Nanobody mutations at a strand and helix of PHLDB1

The nanobody covered a surface of human pleckstrin homology-like domain family B member 1 (PHLDB1) where a beta strand ran beside a helix. The strand offered backbone hydrogen bonds and aromatic side chains, while the helix mixed charged and hydrophobic residues.

Target sequence: SKVCRGYLVKMGGKIKSWKKRWFVFDRLKRTLSYYVDKHETKLKGVIYFQAIEEVYYDHLRSAAKKRFFRFTMVTESPNPALTFCVKTHDRLYYMVAPSAEAMRIWMDVIVTGAE

Starting nanobody: EVQLVESGGGLVQPGGSLRLSCAASGFDFDLYIMSWVRQAPGKGLEWIGRIHSRGSTNYNPSLKSLVTISRDNSKNTLYLQMNSLRAEDTATYYCARDISFIRNPKTGETTWYMDVWGQGTTVTVSS

Folding the sequences together gives this model.
């Protein structure tokens, strides 16, 4: 598991809507990058492992800290049980896994990489 | 309702082994990262280790040689195997669900926030 690739749905940065992005986790480069699609020709962003400050299960965290709610008008995730968050110093990323198996894989690789 | 129930504690002689169980209910257990934590009498909480939903583990370095964490997702059960037990391992042992990884940006120190805890099971190591 040095590299993990797959589609996740994420909340956009400027335009707040849920967008499908191709994510690439690379343990050797210590990055989580995302692209427009699986061809990996148009990079949309990079999350460096050392910049990751928090990783959490969104629906559990939101229920426990309702007042801490970082609300952008949006709206519930299309699948709250499969949504996880990665926080860096300047941004909170919301990602929705397409399945429970994908959720288990992505949480495993991202948390392990960031630890 | 979300619930964690530990079992398997008891009296054991020094050098012995013991396996603790943690039965989970009320949530999709196999999706979540889980931890074991212990508290010796008169002491603070000591994190033992963590197991990811797919089975990878991370241990407290000071306990790594004594413990093994495993899970059986088909039975919604988390396990803690302890070997070569010593009197200092006398403690109440808790299982907990990890929901947030947090890194202190100043020190680099990492912690986890655990939202659901079991009631604990007591292990006494005595001759």
């Amino acid at each position: 598991s040095k590299v993990c690739r797959g589609y996740l749905v994420k909340m956009g940065g400027k335009i707040k809507s849920w967008k499908k992005r191709w994510f690439v986790f690379d343990r050797l480069k210590r990055t989580l990058s995302y692209y427009v699609d699986k061809h990996e020709t148009k990079l949309k962003g990079v999350i460096y492992f050392q910049a990751i400050e928090e990783v959490y299960y969104d629906h559990l965290r939101s229920a426990a800290k309702k007042r801490f709610f970082r609300f952008t008008m949006v709206t519930e995730s299309p699948n709250p049980a499969l949504t996880f968050c990665v926080k860096t110093h300047d941004r909170l990323y919301y990602m929705v896994a397409p399945s429970a198996e994908a959720m288990r894989i992505w949480m495993d690789v991202i948390v392990t990489g960031a630890e | 309702e979300v619930q964690l129930v530990e079992s398997g504690g008891g009296l054991v002689q020094p050098g012995g082994s013991l396996r603790l169980s943690c039965a989970a209910s009320g949530f999709d257990f196999d999706l979540y990262i889980m931890s074991w934590v212990r508290q010796a009498p008169g002491k603070g909480l000591e994190w033992i280790g963590r197991i990811h939903s797919r089975g990878s583990t991370n241990y407290n370095p000071s306990l790594k040689s004594l413990v093994t964490i495993s899970r059986d997702n088909s039975k919604n059960t988390l396990y803690l195997q302890m070997n070569s037990l010593r009197a200092e391992d006398t403690a109440t042992y808790y299982c907990a669900r990890d929901i947030s990884f947090i890194r202190n940006p100043k020190t680099g120190e990492t912690t986890w926030y655990m939202d659901v805890w079991g009631q604990g099971t007591t292990v006494t190591v005595s001759s």

All structures and outcomes described here were computed, not measured. Residues are numbered sequentially along each chain, without an antibody numbering scheme. At the start, the binder's CDR3 followed the target strand from E53 to Y57, CDR2 faced the helix around R104 and D108, and CDR1 touched both. Each round modified the current lead, initially the starting nanobody.

1. The first mutation was S to T at position 53 in CDR2, where serine rested against target R104. The predicted effect was strongly positive, and the variant became the current lead. Threonine kept that contact and hydrogen-bonded to the R104 backbone. Its branched side chain may have oriented the hydroxyl, outweighing the loss of neighbouring contacts with target V111 and D108.

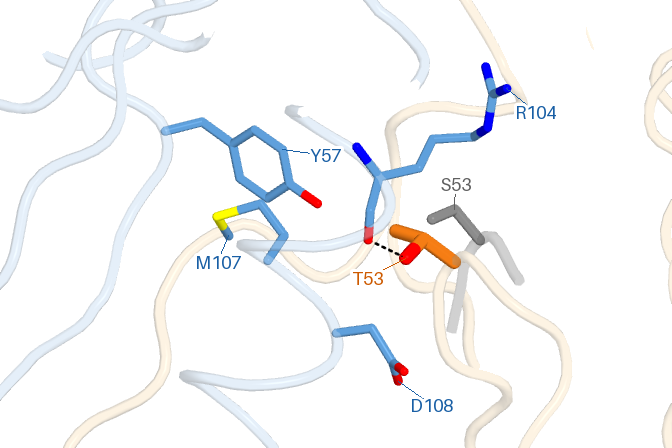
S to T at position 53, with the old side chain gray, the new one orange and target residues, including R104 and D108, blue. Dashes in these pictures mark polar contacts in a single prediction; the text goes by what most predictions agree on, which may be fewer bonds.

2. Binder R54 touched target I105 and formed a salt bridge with D108 before the mutation R to K at position 54. Predicted binding became much weaker, so arginine stayed. The complex could not be modelled reliably, leaving the cause unclear, though positive charge alone was apparently insufficient.

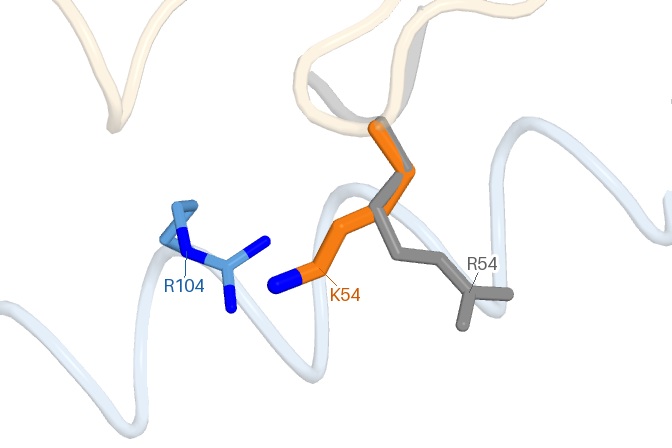
R to K at position 54 near target R104, with the old binder overlaid on the new pose.

3. In CDR3, I to R at position 99 replaced a residue that paired with the backbone of target Y57 and leaned on L60. The predicted effect was strongly negative, and the lead was unchanged. No dependable binding arrangement emerged. A long, charged side chain probably suited this hydrophobic spot poorly.

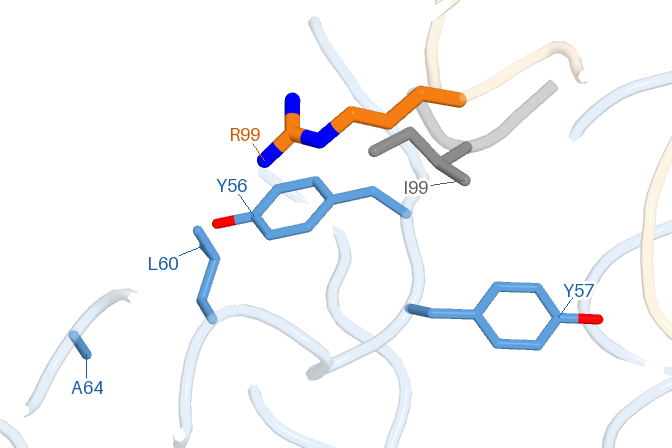
I to R at position 99 beside target Y56, Y57 and L60.

4. This round tried H to W at position 52, where histidine touched target T112 and hydrogen-bonded to E115. The variant was dropped for much weaker predicted binding. Its placement was uncertain, but tryptophan's fused rings may have been too wide for the site.

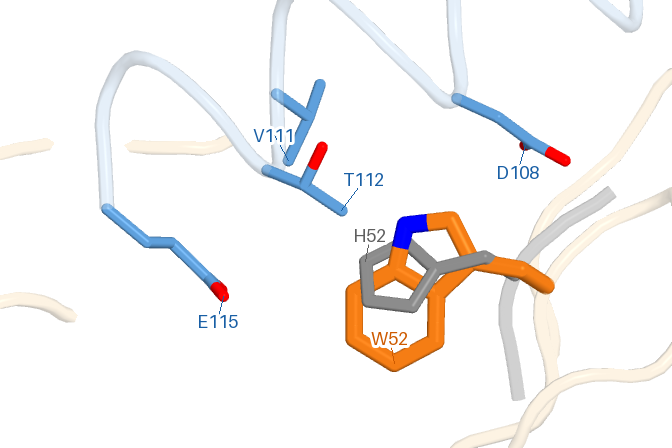
H to W at position 52 among target D108, V111, T112 and E115.

5. The mutation R to M at position 103 removed an arginine that hydrogen-bonded to the backbone of target F49, I52 and A114 and paired its own backbone with E53. Predicted binding was far weaker, and arginine was retained. There were no trustworthy new contacts to inspect, but methionine's side chain cannot donate hydrogen bonds, a plausible cause.

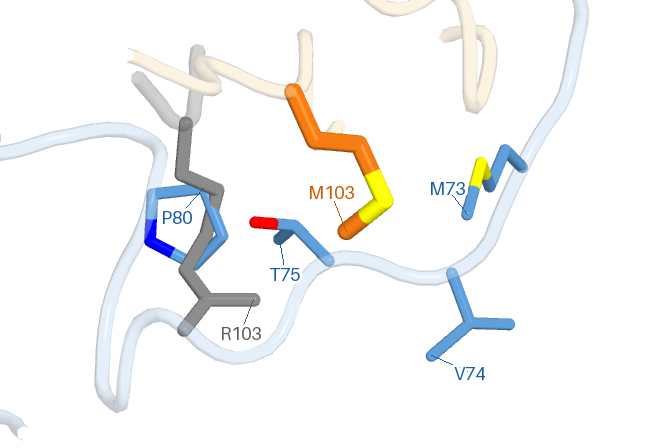
R to M at position 103 with target M73, V74, T75 and P80, the old binder superimposed on the new pose.

6. In CDR1, Y to R at position 32 exchanged a tyrosine that lay against target Y57 and L60 and hydrogen-bonded to H59. A large negative predicted effect left the lead as it was. The binder's position was unresolved, possibly because it had depended on the ring's packing.

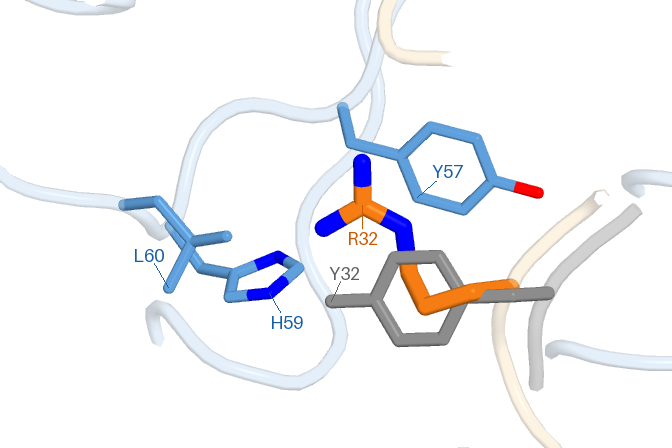
Y to R at position 32 next to target Y57, H59 and L60.

7. Next came H to Y at position 52, again replacing the histidine that met target T112 and E115. Predicted binding was much stronger, making this the current lead. Tyrosine hydrogen-bonded to target E115 and lay across D108, V111 and T112, while binder T53 gained hydrogen bonds to target D108. Despite some lost packing elsewhere, a ring longer than histidine and narrower than tryptophan seemed to fit the helix.

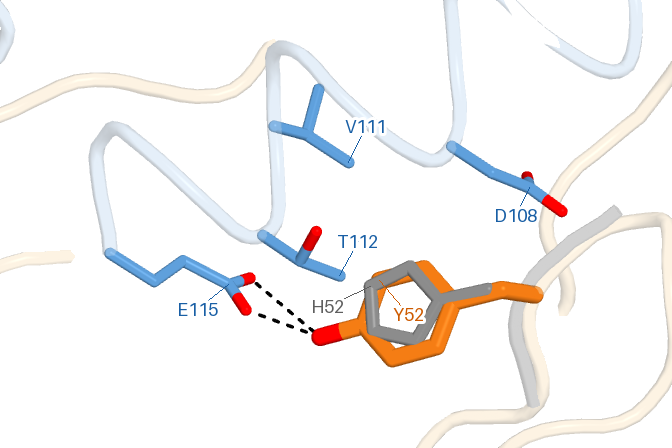
H to Y at position 52 among target D108, V111, T112 and E115.

8. Two mutations came together: Y to R at position 52 and R to K at position 103. The tyrosine had spanned target D108 to E115, and the arginine had bonded to the backbone of target F49, I52, E53 and A114. The pair had a strongly negative predicted effect and was discarded. Binder R52 formed salt bridges with target D108 and E115, but binder R50 lost its own to E115, and K103 no longer reached target F49 or I52. The two arginines may have competed, although neither mutation was tested alone.

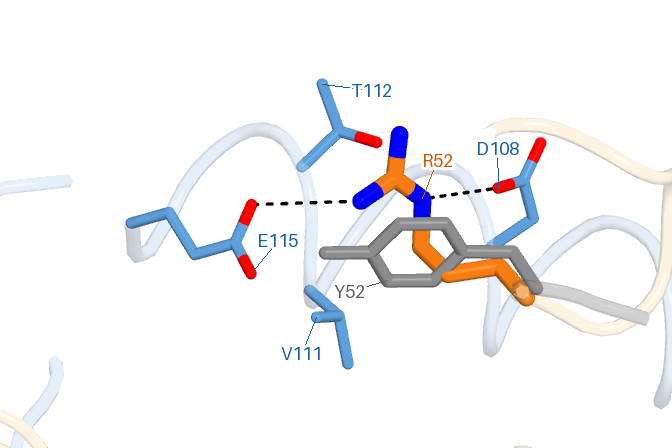
Y to R at position 52 facing target D108, V111, T112 and E115.

9. With F to K at position 101, the binder gave up a ring nestled against target E54, V55, A114 and E115. Predicted binding was weaker, so phenylalanine remained. Lysine kept the backbone pairing with target V55, contacted V111 and formed a salt bridge with E115, which lost its bonds to binder R50 and Y52. The new charge probably displaced existing interactions while sacrificing aromatic packing.

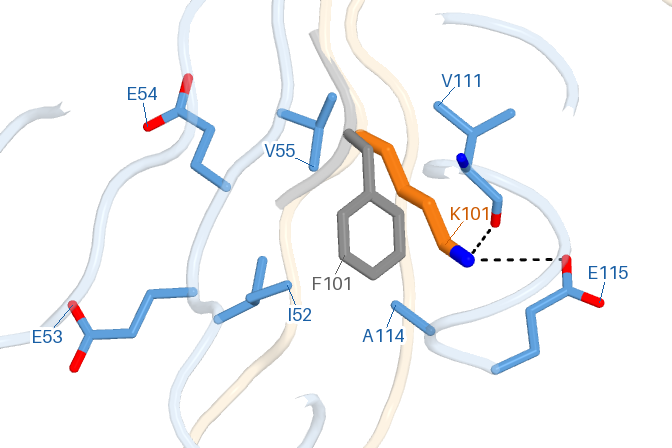
F to K at position 101 with target V55, V111, A114 and E115.

10. This round combined R to K at position 50 with R to L at position 103. The former arginine had formed a salt bridge with target E115, and the latter had held the backbone of target F49, I52, E53 and A114. With far weaker predicted binding, neither mutation was kept. No reliable complex was obtained. Leucine's inability to donate side-chain hydrogen bonds echoed round 5, but position 50 may also have contributed.

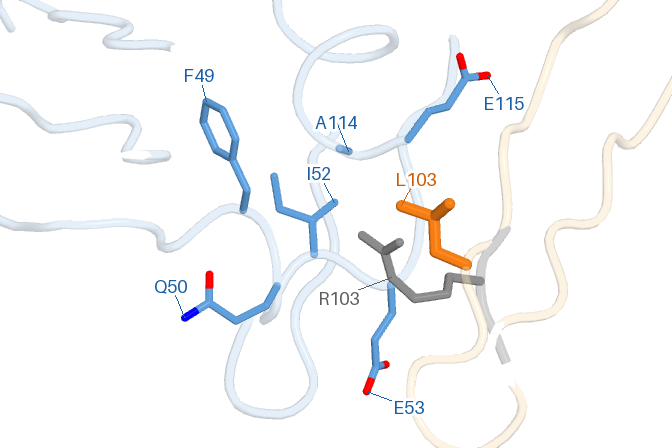
R to L at position 103 near target F49, I52, E53 and A114.

11. S to K at position 100 accompanied R to K at position 103. Serine had only grazed target V55, Y56 and R61, while arginine made the backbone bonds described above. The predicted effect was slightly positive, and both mutations entered the current lead. Binder K100 formed a salt bridge with target E54 and rested on Y56, while binder K103 kept bonds to target F49, E53 and A114 but not I52. The salt bridge may have offset this loss and reduced packing on target L60, though the mutations were not separated.

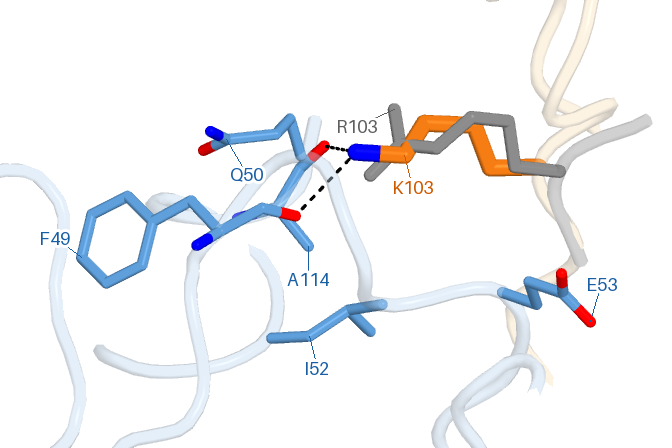
R to K at position 103 near target F49, I52, E53 and A114.

12. The mutation I to L at position 99 altered a residue now touching target Y57 and H59. Predicted binding was essentially unchanged, and isoleucine stayed. Leucine preserved the backbone pairing and packing with target Y57, suggesting that either aliphatic shape could serve.

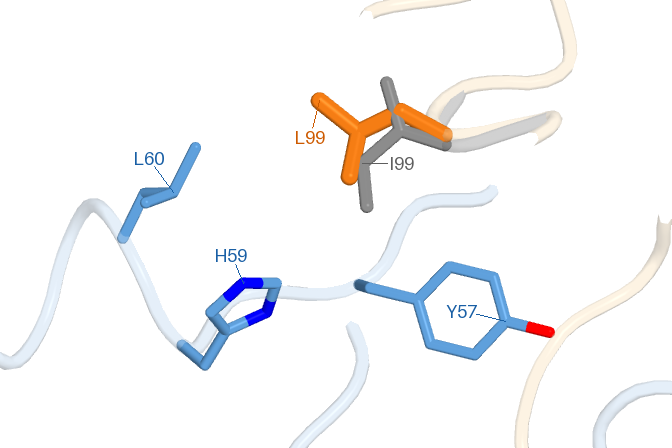
I to L at position 99 beside target Y57, H59 and L60.

13. K to H at position 100 replaced the lysine that engaged target E54 and Y56. The predicted effect was negative, so lysine was kept. Histidine touched target E54, Y56 and K65, but made a hydrogen bond to E54 in place of the salt bridge. Being mostly neutral, it probably complemented the glutamate less well.

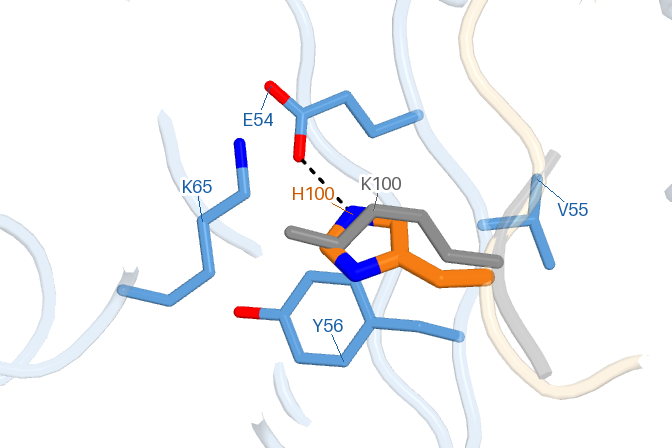
K to H at position 100 with target E54, Y56 and K65.

14. R to Y at position 54 was paired with K to R at position 103. The arginine had contacted target I105 and D108, and the lysine the backbone of target F49, E53 and A114. The predicted effect was about neutral, and the lead stood. Binder Y54 kept its packing on target I105 but traded the D108 salt bridge for a hydrogen bond to E101, while binder R103 regained target I52. Each mutation may have been harmless, or their effects may have cancelled.

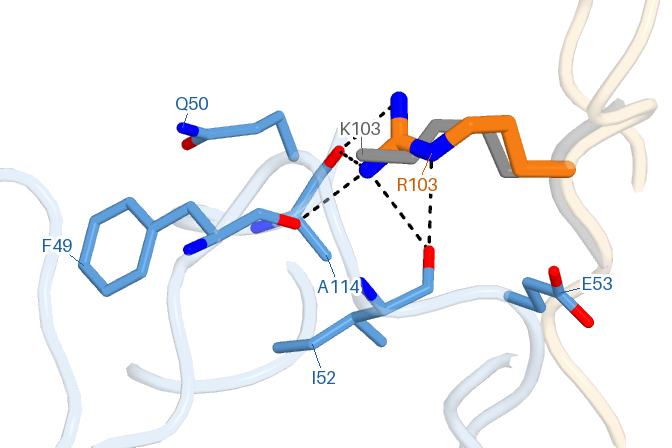
K to R at position 103 near target F49, I52, E53 and A114.

The best design overall came from round 11, with much stronger predicted binding than the start. It carried H to Y at position 52, S to T at position 53, S to K at position 100 and R to K at position 103.

Final nanobody: EVQLVESGGGLVQPGGSLRLSCAASGFDFDLYIMSWVRQAPGKGLEWIGRIYTRGSTNYNPSLKSLVTISRDNSKNTLYLQMNSLRAEDTATYYCARDIKFIKNPKTGETTWYMDVWGQGTTVTVSS

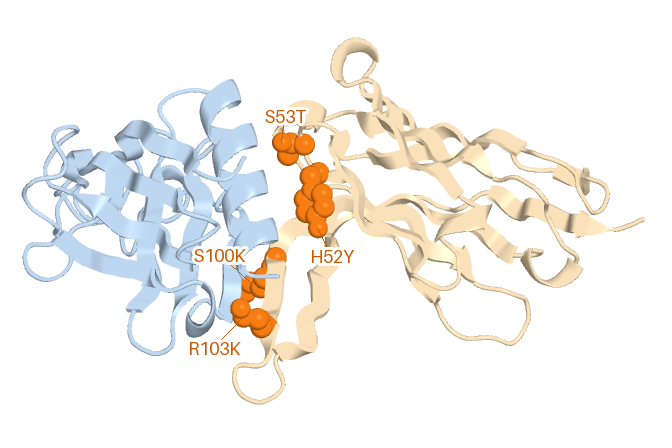
The final complex, with the target pale blue, the binder pale orange and side chains that differ from the start as orange spheres.

Along the target helix, the predictions favored a binder with tyrosine at 52 and threonine at 53, combining packing with hydrogen bonds. Arginine suited 54, although tyrosine was tolerated alongside arginine at 103. Along the strand, they favored backbone pairing supported by aromatic binder residues at 32 and 101, isoleucine or leucine at 99, lysine at 100 opposite target E54, and arginine or lysine at 103 to bond with the target backbone. They argued against tryptophan at 52, lysine at 54, histidine at 100 and hydrophobic side chains at 103. Despite the target's acidic residues, they also disfavored replacing the binder's packing side chains with positive charges at 32, 99, 101 and probably 52.